The target is a nucleoside 2-deoxyribosyltransferase from the Bacillus cereus group, an enzyme that transfers deoxyribose between nucleobases. The site addressed here is a mostly helical surface, and the binder is a helical miniprotein of 93 residues. The structures and all reported effects on binding come from computation, not from experiment.

Target sequence: MAYENTGAKKIYLASPFFCEEEIERVAFMEKVLREQGFDVFSPREHQFDQYELFSKEWREVVYLNDMKHLMEADMVVAIYDGEGEGSDQGTIFEVGAGIVAGKFVIVFTEKHDGINLMLTDSCHAFLKGRQEALDYDWKNLPTNYWHGGVR

Starting binder: QKFTKKEAQVYMGIALIIQAYKEAGEEGKEAAIKFLSFFGITEKQFEEAAKKLEESETLEEFMKFLKENNIAKPLVEFSEEAAKAQKEALKNQ

Predicted complex (target, then binder):
Amino acid sequence: MAYENTGAKKIYLASPFFCEEEIERVAFMEKVLREQGFDVFSPREHQFDQYELFSKEWREVVYLNDMKHLMEADMVVAIYDGEGEGSDQGTIFEVGAGIVAGKFVIVFTEKHDGINLMLTDSCHAFLKGRQEALDYDWKNLPTNYWHGGVR
Amino acid sequence: QKFTKKEAQVYMGIALIIQAYKEAGEEGKEAAIKFLSFFGITEKQFEEAAKKLEESETLEEFMKFLKENNIAKPLVEFSEEAAKAQKEALKNQ
Repeated sequence: MAYENTGAKKIYLASPFFCEEEIERVAFMEKVLREQGFDVFSPREHQFDQYELFSKEWREVVYLNDMKHLMEADMVVAIYDGEGEGSDQGTIFEVGAGIVAGKFVIVFTEKHDGINLMLTDSCHAFLKGRQEALDYDWKNLPTNYWHGGVR
Repeated sequence: QKFTKKEAQVYMGIALIIQAYKEAGEEGKEAAIKFLSFFGITEKQFEEAAKKLEESETLEEFMKFLKENNIAKPLVEFSEEAAKAQKEALKNQ
């Protein structure tokens, strides 16, 4: 028996992708999620060439398209890590948006021992390191609370 | 002051959106307002919430302000009803 809604779940993958480190990390997660059978929207794969790169108009169109796909997604997977020791504020915005929209939000980090208190108390699952992302039961989506430090 | 789980999640999600816009400057403000307006949060309510978050010493103080001023009240109620309906659906499988 098959339900009409048993097709692949849609994921919005929130991540910075503005340097080689960030691109390599988001590509890892794209692969993990696609190998699990998810329909992944990854913003770095959906750019708007008809607008001048980095113009106000380009930023607005990219943002609106990203938010449309976030709203259509069944869940948000967010990569907390940015370049170096930083985190990306655009990704944090998208975590907040996912929470407000009632999405199941999963946060991945490989670089941080402590993360923002608002994230630790509001997200459904945290994955620390690539092995945890590989081992996570993506079919059943168990809750996995943050056990590290808080900032 | 006590908050339901869904109530606290909604208020913290709003706080995250406000925090992120402040760090992105005025370019992020318009995007945050547009997004939250989908959920019935007016520009005036957003600005009141943003000012209160800046003034608050704790997240509890911020969340109390949102609750007392009925900011995002329909969204909180919808979120609680959706969670209740999902729980009922699982019991009937």

In the starting model, binder helix 1 lies across target Ile92, Phe93, Gly96, Met118 and Leu119, while helix 2 meets target Tyr63, Met67, Met71 and Val100. Each round applies a set of binder swaps to the running best, initially this starting design, and is judged against it.

## Round 1

L16I+E23A+L59G ranks worse. In helix 1, Ile16 keeps the leucine's contacts with target Gly96, Met118 and Leu119 and adds Ile92, while Ala23 still meets target Gln89. In helix 4, however, Gly59 gives up the leucine's hold on target Leu117 and Met118. This lost hydrophobic cover is a plausible cost, though the swaps are not tested separately.

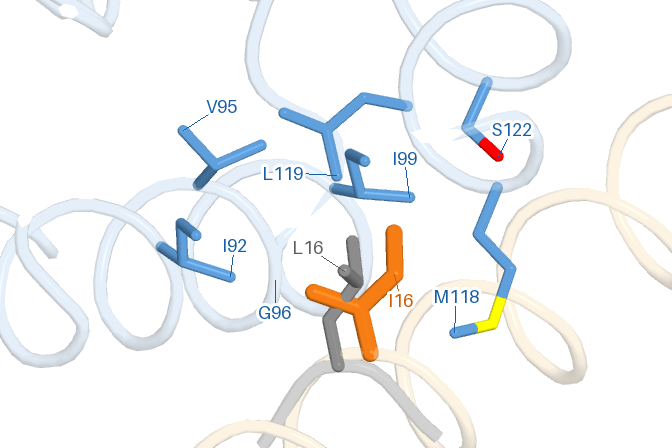
L16I is shown near target Ile92, Gly96, Met118 and Leu119, with the old side chain gray, the new one orange and target residues blue. The close-ups each come from a single predicted structure, whose polar contacts are dashed; the text follows the consensus of the predictions, so the two can differ.

## Round 2

A20S+E23A+F39A is computed to be strongly unfavorable, and the binder cannot be placed reliably. Previously, binder Ala20 sat against target Ile92 and Phe93, Glu23 against Gln89, and Phe39 against Met71, Val100 and Ala101. Adding a hydroxyl at one nonpolar patch while removing a ring from another may undermine both helices.

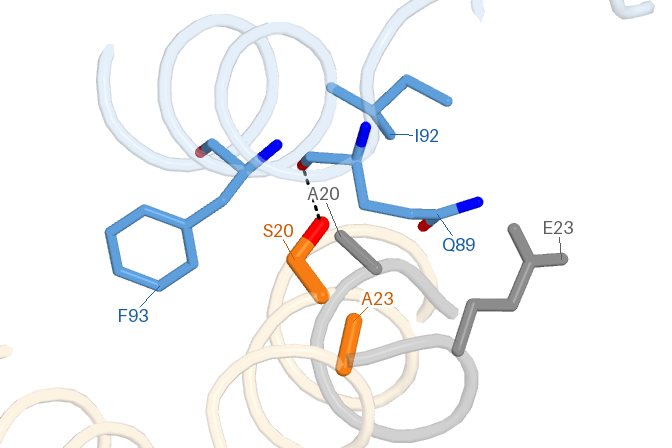
A20S and E23A are shown beside target Gln89, Ile92 and Phe93.

## Round 3

V10F+Q19H+A20T is predicted to weaken binding. In helix 1, Phe10 engages target Val100 more fully than valine did, and Thr20 stays against target Ile92 and Phe93. His19 keeps contact with target Met118 but lacks the glutamine's hydrogen bond to Asn116. The binder also shifts, pulling its Met12 off target Asp121 and Ser122, so the added bulk may fit poorly.

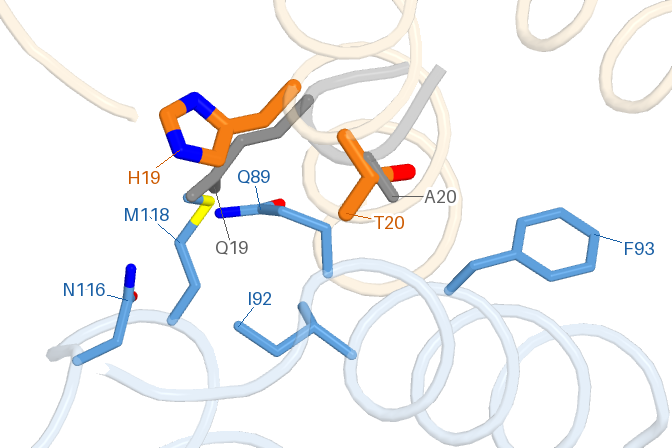
A20T and Q19H are shown with target Ile92, Phe93, Asn116 and Met118.

## Round 4

With M12L+A31R+K91L, predicted affinity is much higher, and the variant becomes the running best. Leu12 retains target Asp121 and Ser122 and adds Met118, a suitable nonpolar partner. In helix 2, Arg31 stays against target Tyr63 and trades the alanine's backbone hydrogen bond there for one to the backbone of target Arg59. Leu91, in helix 6, has no persistent target contact.

Binder Gln9 also gains a hydrogen bond to the backbone of target Ser122, and binder Ala15 reaches Met118. Helix 1 appears better seated, but no single swap can take the credit.

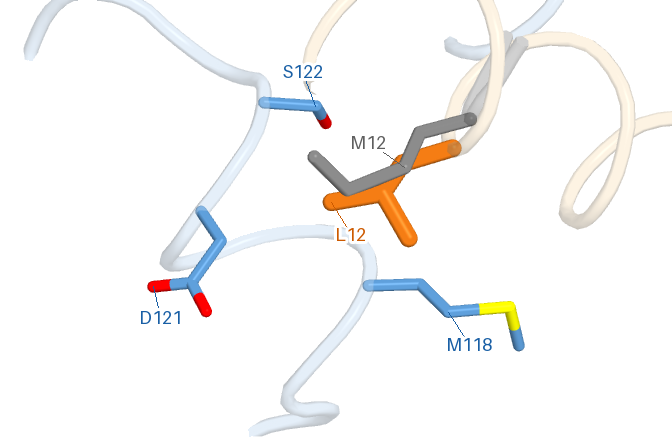
M12L is shown against target Met118, Asp121 and Ser122.

## Round 5

G13A+K87N+E88T is far inferior by the score. Ala13 presses on target Gly96 and Ile99, which glycine only grazed. In helix 6, Asn87 merely brushes target Phe104, and Thr88 makes no lasting contact. Binder Gln9 loses its hydrogen bond to target Ser122, and binder Ala20 leaves Ile92. The extra methyl may lift helix 1 in this setting, but that is an inference.

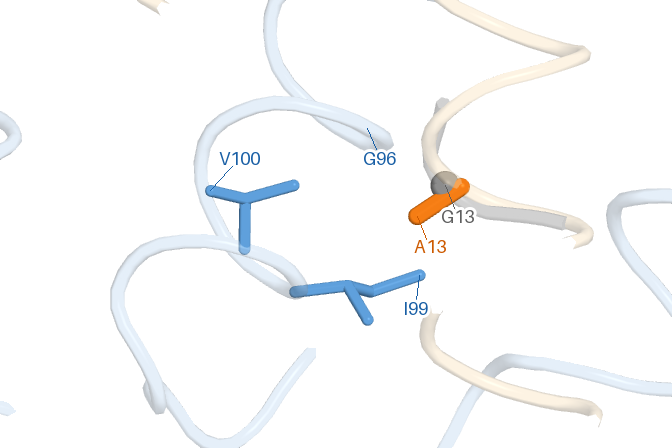
G13A is shown facing target Gly96, Ile99 and Val100.

## Round 6

Q86E+K87H+N92D ranks worse. None of these helix 6 positions touches the target consistently, before or after. The binder becomes more negative, but the contacts do not explain the result.

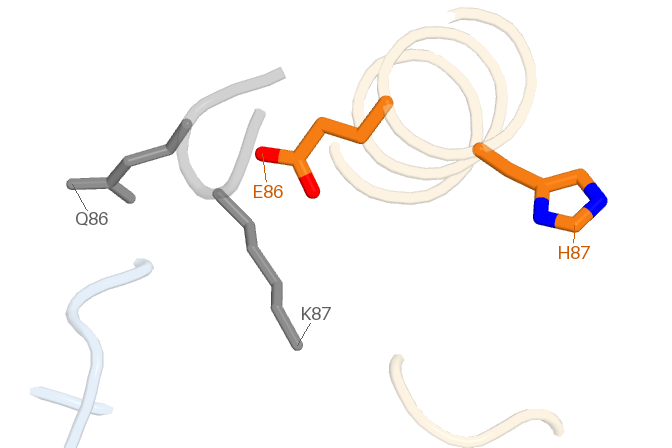
Q86E and K87H are shown with the old binder laid onto the new pose and no target residue close enough to draw.

## Round 7

Q9S+Q19G+E27W is predicted to weaken binding greatly. Ser9 loses the hydrogen bond to the backbone of target Ser122, and Gly19 loses both the bond to target Asn116 and contact with Met118. In helix 2, Trp27 rests against target Arg59 but cannot form the glutamate's salt bridge. The binder shifts as well, suggesting that these polar links help position it.

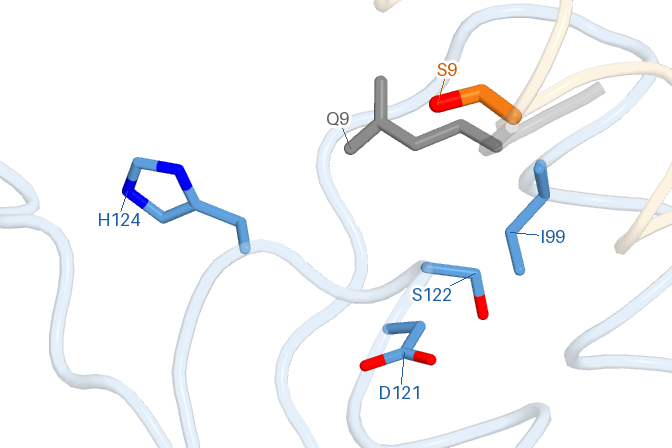
Q9S is shown near target Ile99, Asp121, Ser122 and His124.

## Round 8

L12H+Q19W+L91W is computed to be highly unfavorable, leaving no trustworthy model of the complex. Histidine is more polar than the leucine that met target Met118, and tryptophan is much bulkier than the glutamine that bonded to target Asn116. Either could disturb helix 1. Binder position 91 had no stable contact, and its part is unknown.

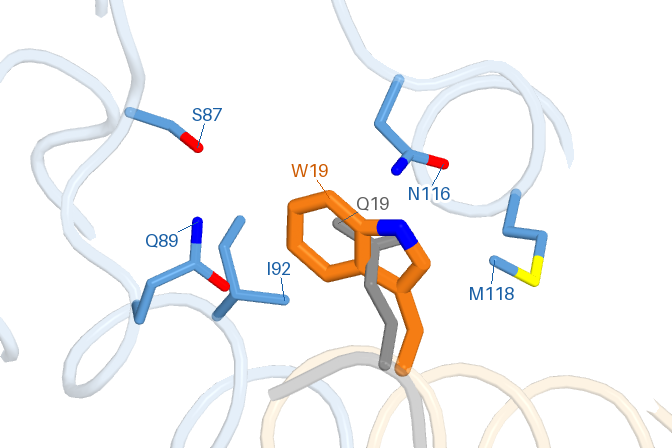
Q19W is shown among target Gln89, Ile92, Asn116 and Met118.

## Round 9

Q86N+E88T+L90F is superior by the score and becomes the running best. Binder positions 86 and 88 remain without lasting contacts. Leu90 only skimmed target Tyr3, whereas Phe90 lies against target Met67 and Met71, whose flexible, sulfur-containing side chains suit an aromatic ring. Binder Phe35 and Lys87 also gain contact with Met71, and binder Leu36 with Val100. A fuller hydrophobic cluster is the likely benefit, although L90F is not isolated.

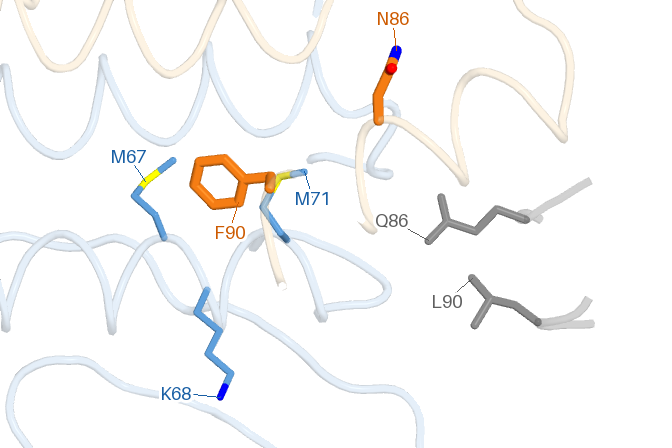
L90F and Q86N are shown near target Met67, Lys68 and Met71, with the old binder laid onto the new pose.

## Round 10

Q9R+G13A leaves predicted affinity about the same, so the running best stays. Binder Gln9 by now hydrogen-bonds to target His124 as well as the Ser122 backbone; Arg9 touches both residues but forms neither bond. Ala13 again meets target Gly96 and Ile99, while binder Leu12 loses Ser122. Gains and losses may cancel, and alanine at 13 is evidently not always a large net cost.

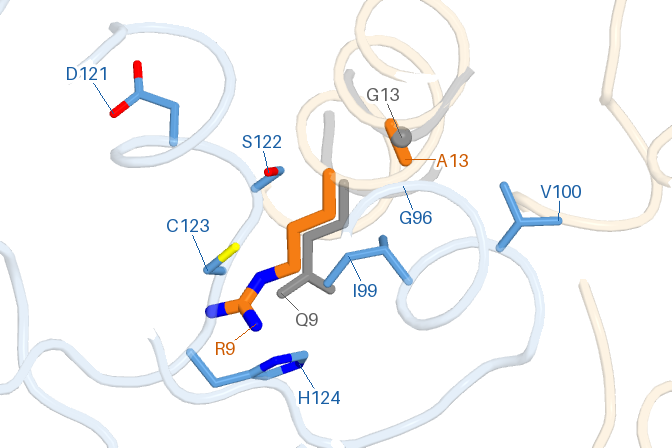
Q9R and G13A are shown with target Gly96, Ile99, Ser122 and His124.

## Round 11

L12P+E23I ranks far worse. Pro12 keeps target Met118 but loses Asp121 and Ser122, while Ile23 still meets target Gln89. Binder Gln19 loses its bond to target Asn116, and binder Ala20 its contact with Ile92. Proline lacks the amide hydrogen that a helix needs, so distortion of helix 1 could explain these scattered losses.

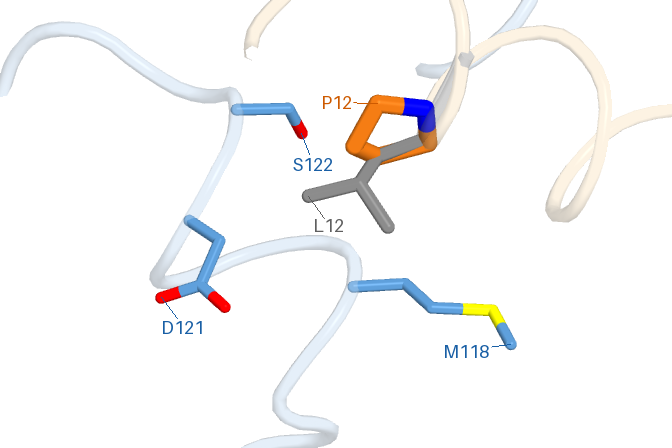
L12P is shown beside target Met118, Asp121 and Ser122.

## Round 12

Q9R+K87N is predicted to strengthen binding and is carried forward as the running best. Arg9 now preserves the hydrogen bond to the backbone of target Ser122, and lies against His124 instead of bonding to it. Asn87 keeps contact with target Met71, removes a positive charge close to target Lys103, and hydrogen-bonds to the backbone of target Ala101.

Relieved repulsion and the new bond are plausible gains. K87N was also part of the poor variant in round 5, where that bond was absent, so its value probably depends on the surrounding residues.

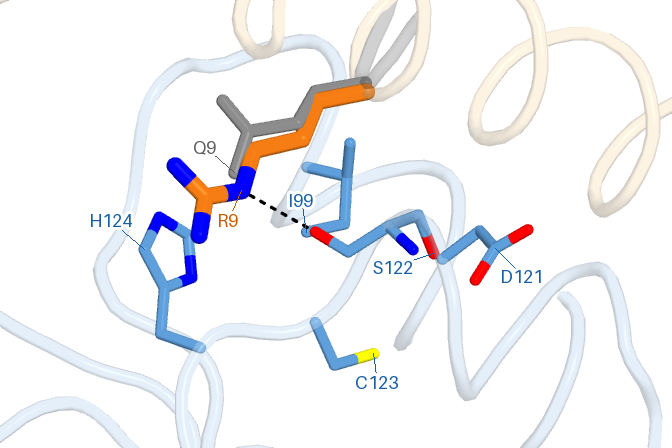
Q9R is shown with target Asp121, Ser122, Cys123 and His124.

## Round 13

Predicted affinity is much lower for L36E+F39M. In helix 2, Glu36 loses the leucine's contact with target Val100, and Met39 keeps Val100 but no longer reaches Ala101. Binder Glu30 also ends up near the like charge of target Glu60. This nonpolar patch seems poorly served by a carboxylate and the loss of a ring.

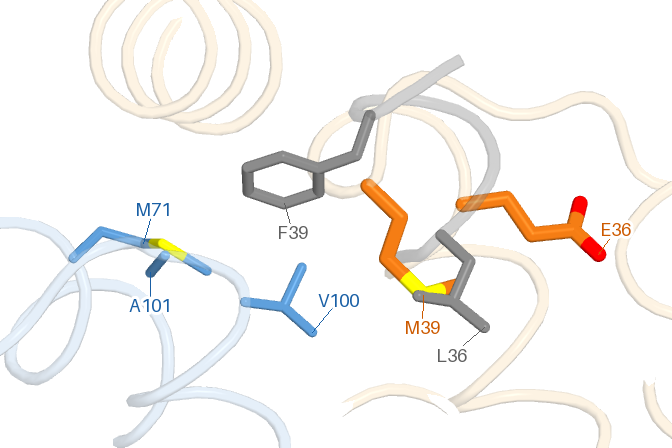
F39M and L36E are shown near target Met71, Val100 and Ala101.

## Round 14

A15Q+L75V is markedly inferior by the score. Gln15 meets target Met118 as alanine did, and Val75, in helix 5, remains at the fringe of target Val100. The binder shifts, however, with its Arg9 losing close contact with target Ser122 and His124, and its Leu36 with Val100. Glutamine may be too large here, or valine may support the fold less well.

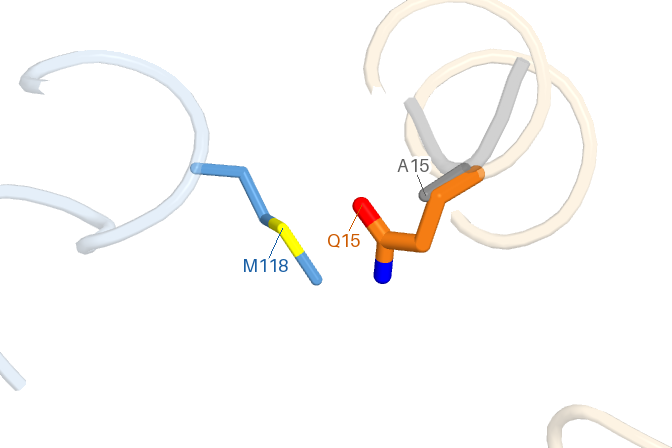
A15Q is shown against target Met118.

## Round 15

G13S+R31Q+L36I ranks far worse and yields no dependable binding arrangement. Serine adds a hydroxyl where glycine skirted target Gly96, Ile99 and Val100. Glutamine cannot reproduce the salt bridge that binder Arg31 now makes with target Glu60, and isoleucine reshapes the side chain that met Val100. Their separate effects cannot be resolved.

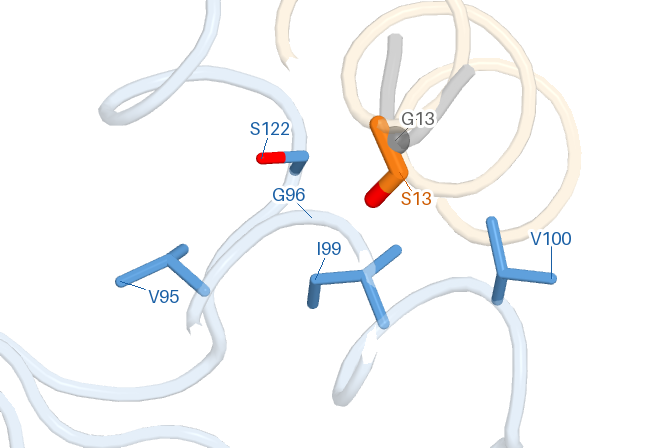
G13S is shown near target Gly96, Ile99 and Val100, with the variant laid onto the earlier design's pose.

## Round 16

G13A+R31Y is computed to be unfavorable. Ala13 once more contacts target Gly96 and Ile99. Tyr31 stays against target Tyr63 but forfeits both the Glu60 salt bridge and the hydrogen bond to the Arg59 backbone. Since G13A was part of a neutral pair in round 10, losing the arginine is the likelier cost.

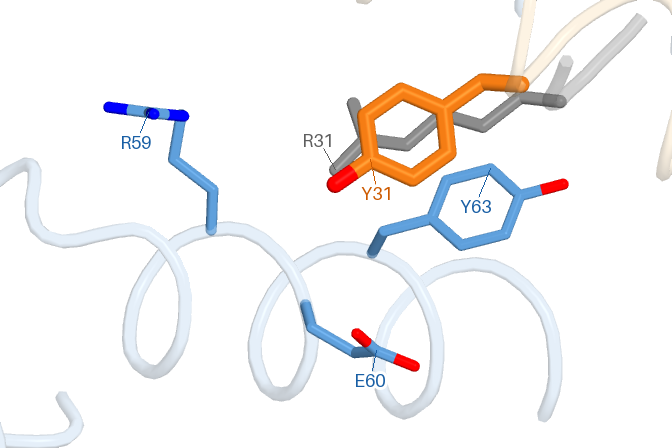
R31Y is shown with target Arg59, Glu60 and Tyr63.

## Round 17

I17V+F39W+L75I is predicted to weaken binding. Val17 still meets target Phe93 and Gly96, Trp39 still covers target Val100 and Ala101, and Ile75 remains marginal to Val100. Binder Gln19 loses its hydrogen bond to target Asn116, suggesting that even conservative changes in size can disturb the fit elsewhere.

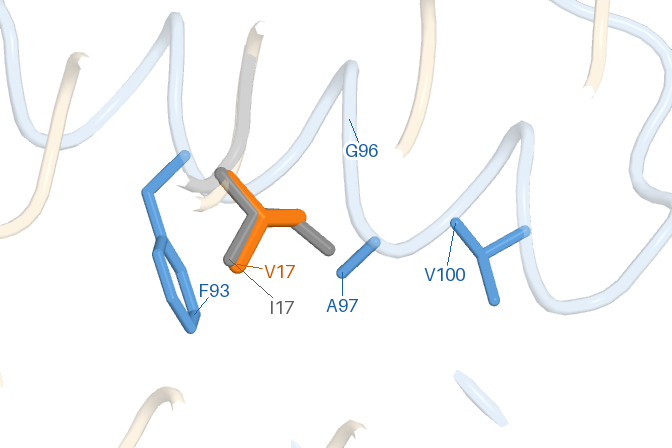
I17V is shown near target Phe93, Gly96, Ala97 and Val100.

## The final design

The best design overall is that of round 12, which carries Q9R+M12L+A31R+Q86N+K87N+E88T+L90F+K91L. It ranks far better than the start, and its interface is predicted with confidence.

Final binder: QKFTKKEARVYLGIALIIQAYKEAGEEGKERAIKFLSFFGITEKQFEEAAKKLEESETLEEFMKFLKENNIAKPLVEFSEEAAKANNTAFLNQ

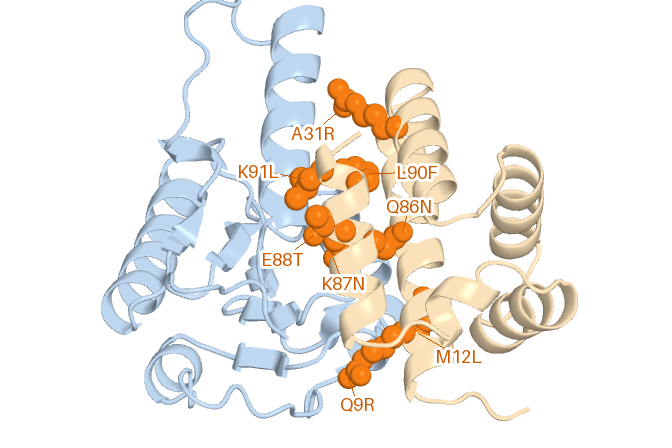
The whole final complex is shown with the target pale blue, the binder pale orange and side chains that differ from the start as orange spheres.

## What the target asks of a binder

The predictions favor nonpolar cover over two patches, though every preference is inferred from combined swaps. Binder Leu12, Ala15, Leu16 and Leu59 surround target Met118, with Ile17 and Ala20 continuing the surface over target Phe93. Binder Phe35, Leu36 and Phe39 cover target Val100, while Phe35, Phe90 and Leu91 gather around target Met71.

At the rim, the models favor long polar side chains: binder Arg9 or Gln9 at the Ser122 backbone, Gln19 at Asn116, Glu27 opposite Arg59, and Arg31 opposite Glu60. A neutral asparagine at binder position 87 appears to suit target Ala101 and Lys103 once Phe90 is present.

The predictions argue against proline in helix 1, charge at binder position 36, resizing Phe39, stripping the side chain from Leu59 and breaking the rim's hydrogen bonds. They favor keeping binder positions 13, 15 and 20 small, since no variant that enlarges any of them ranks better.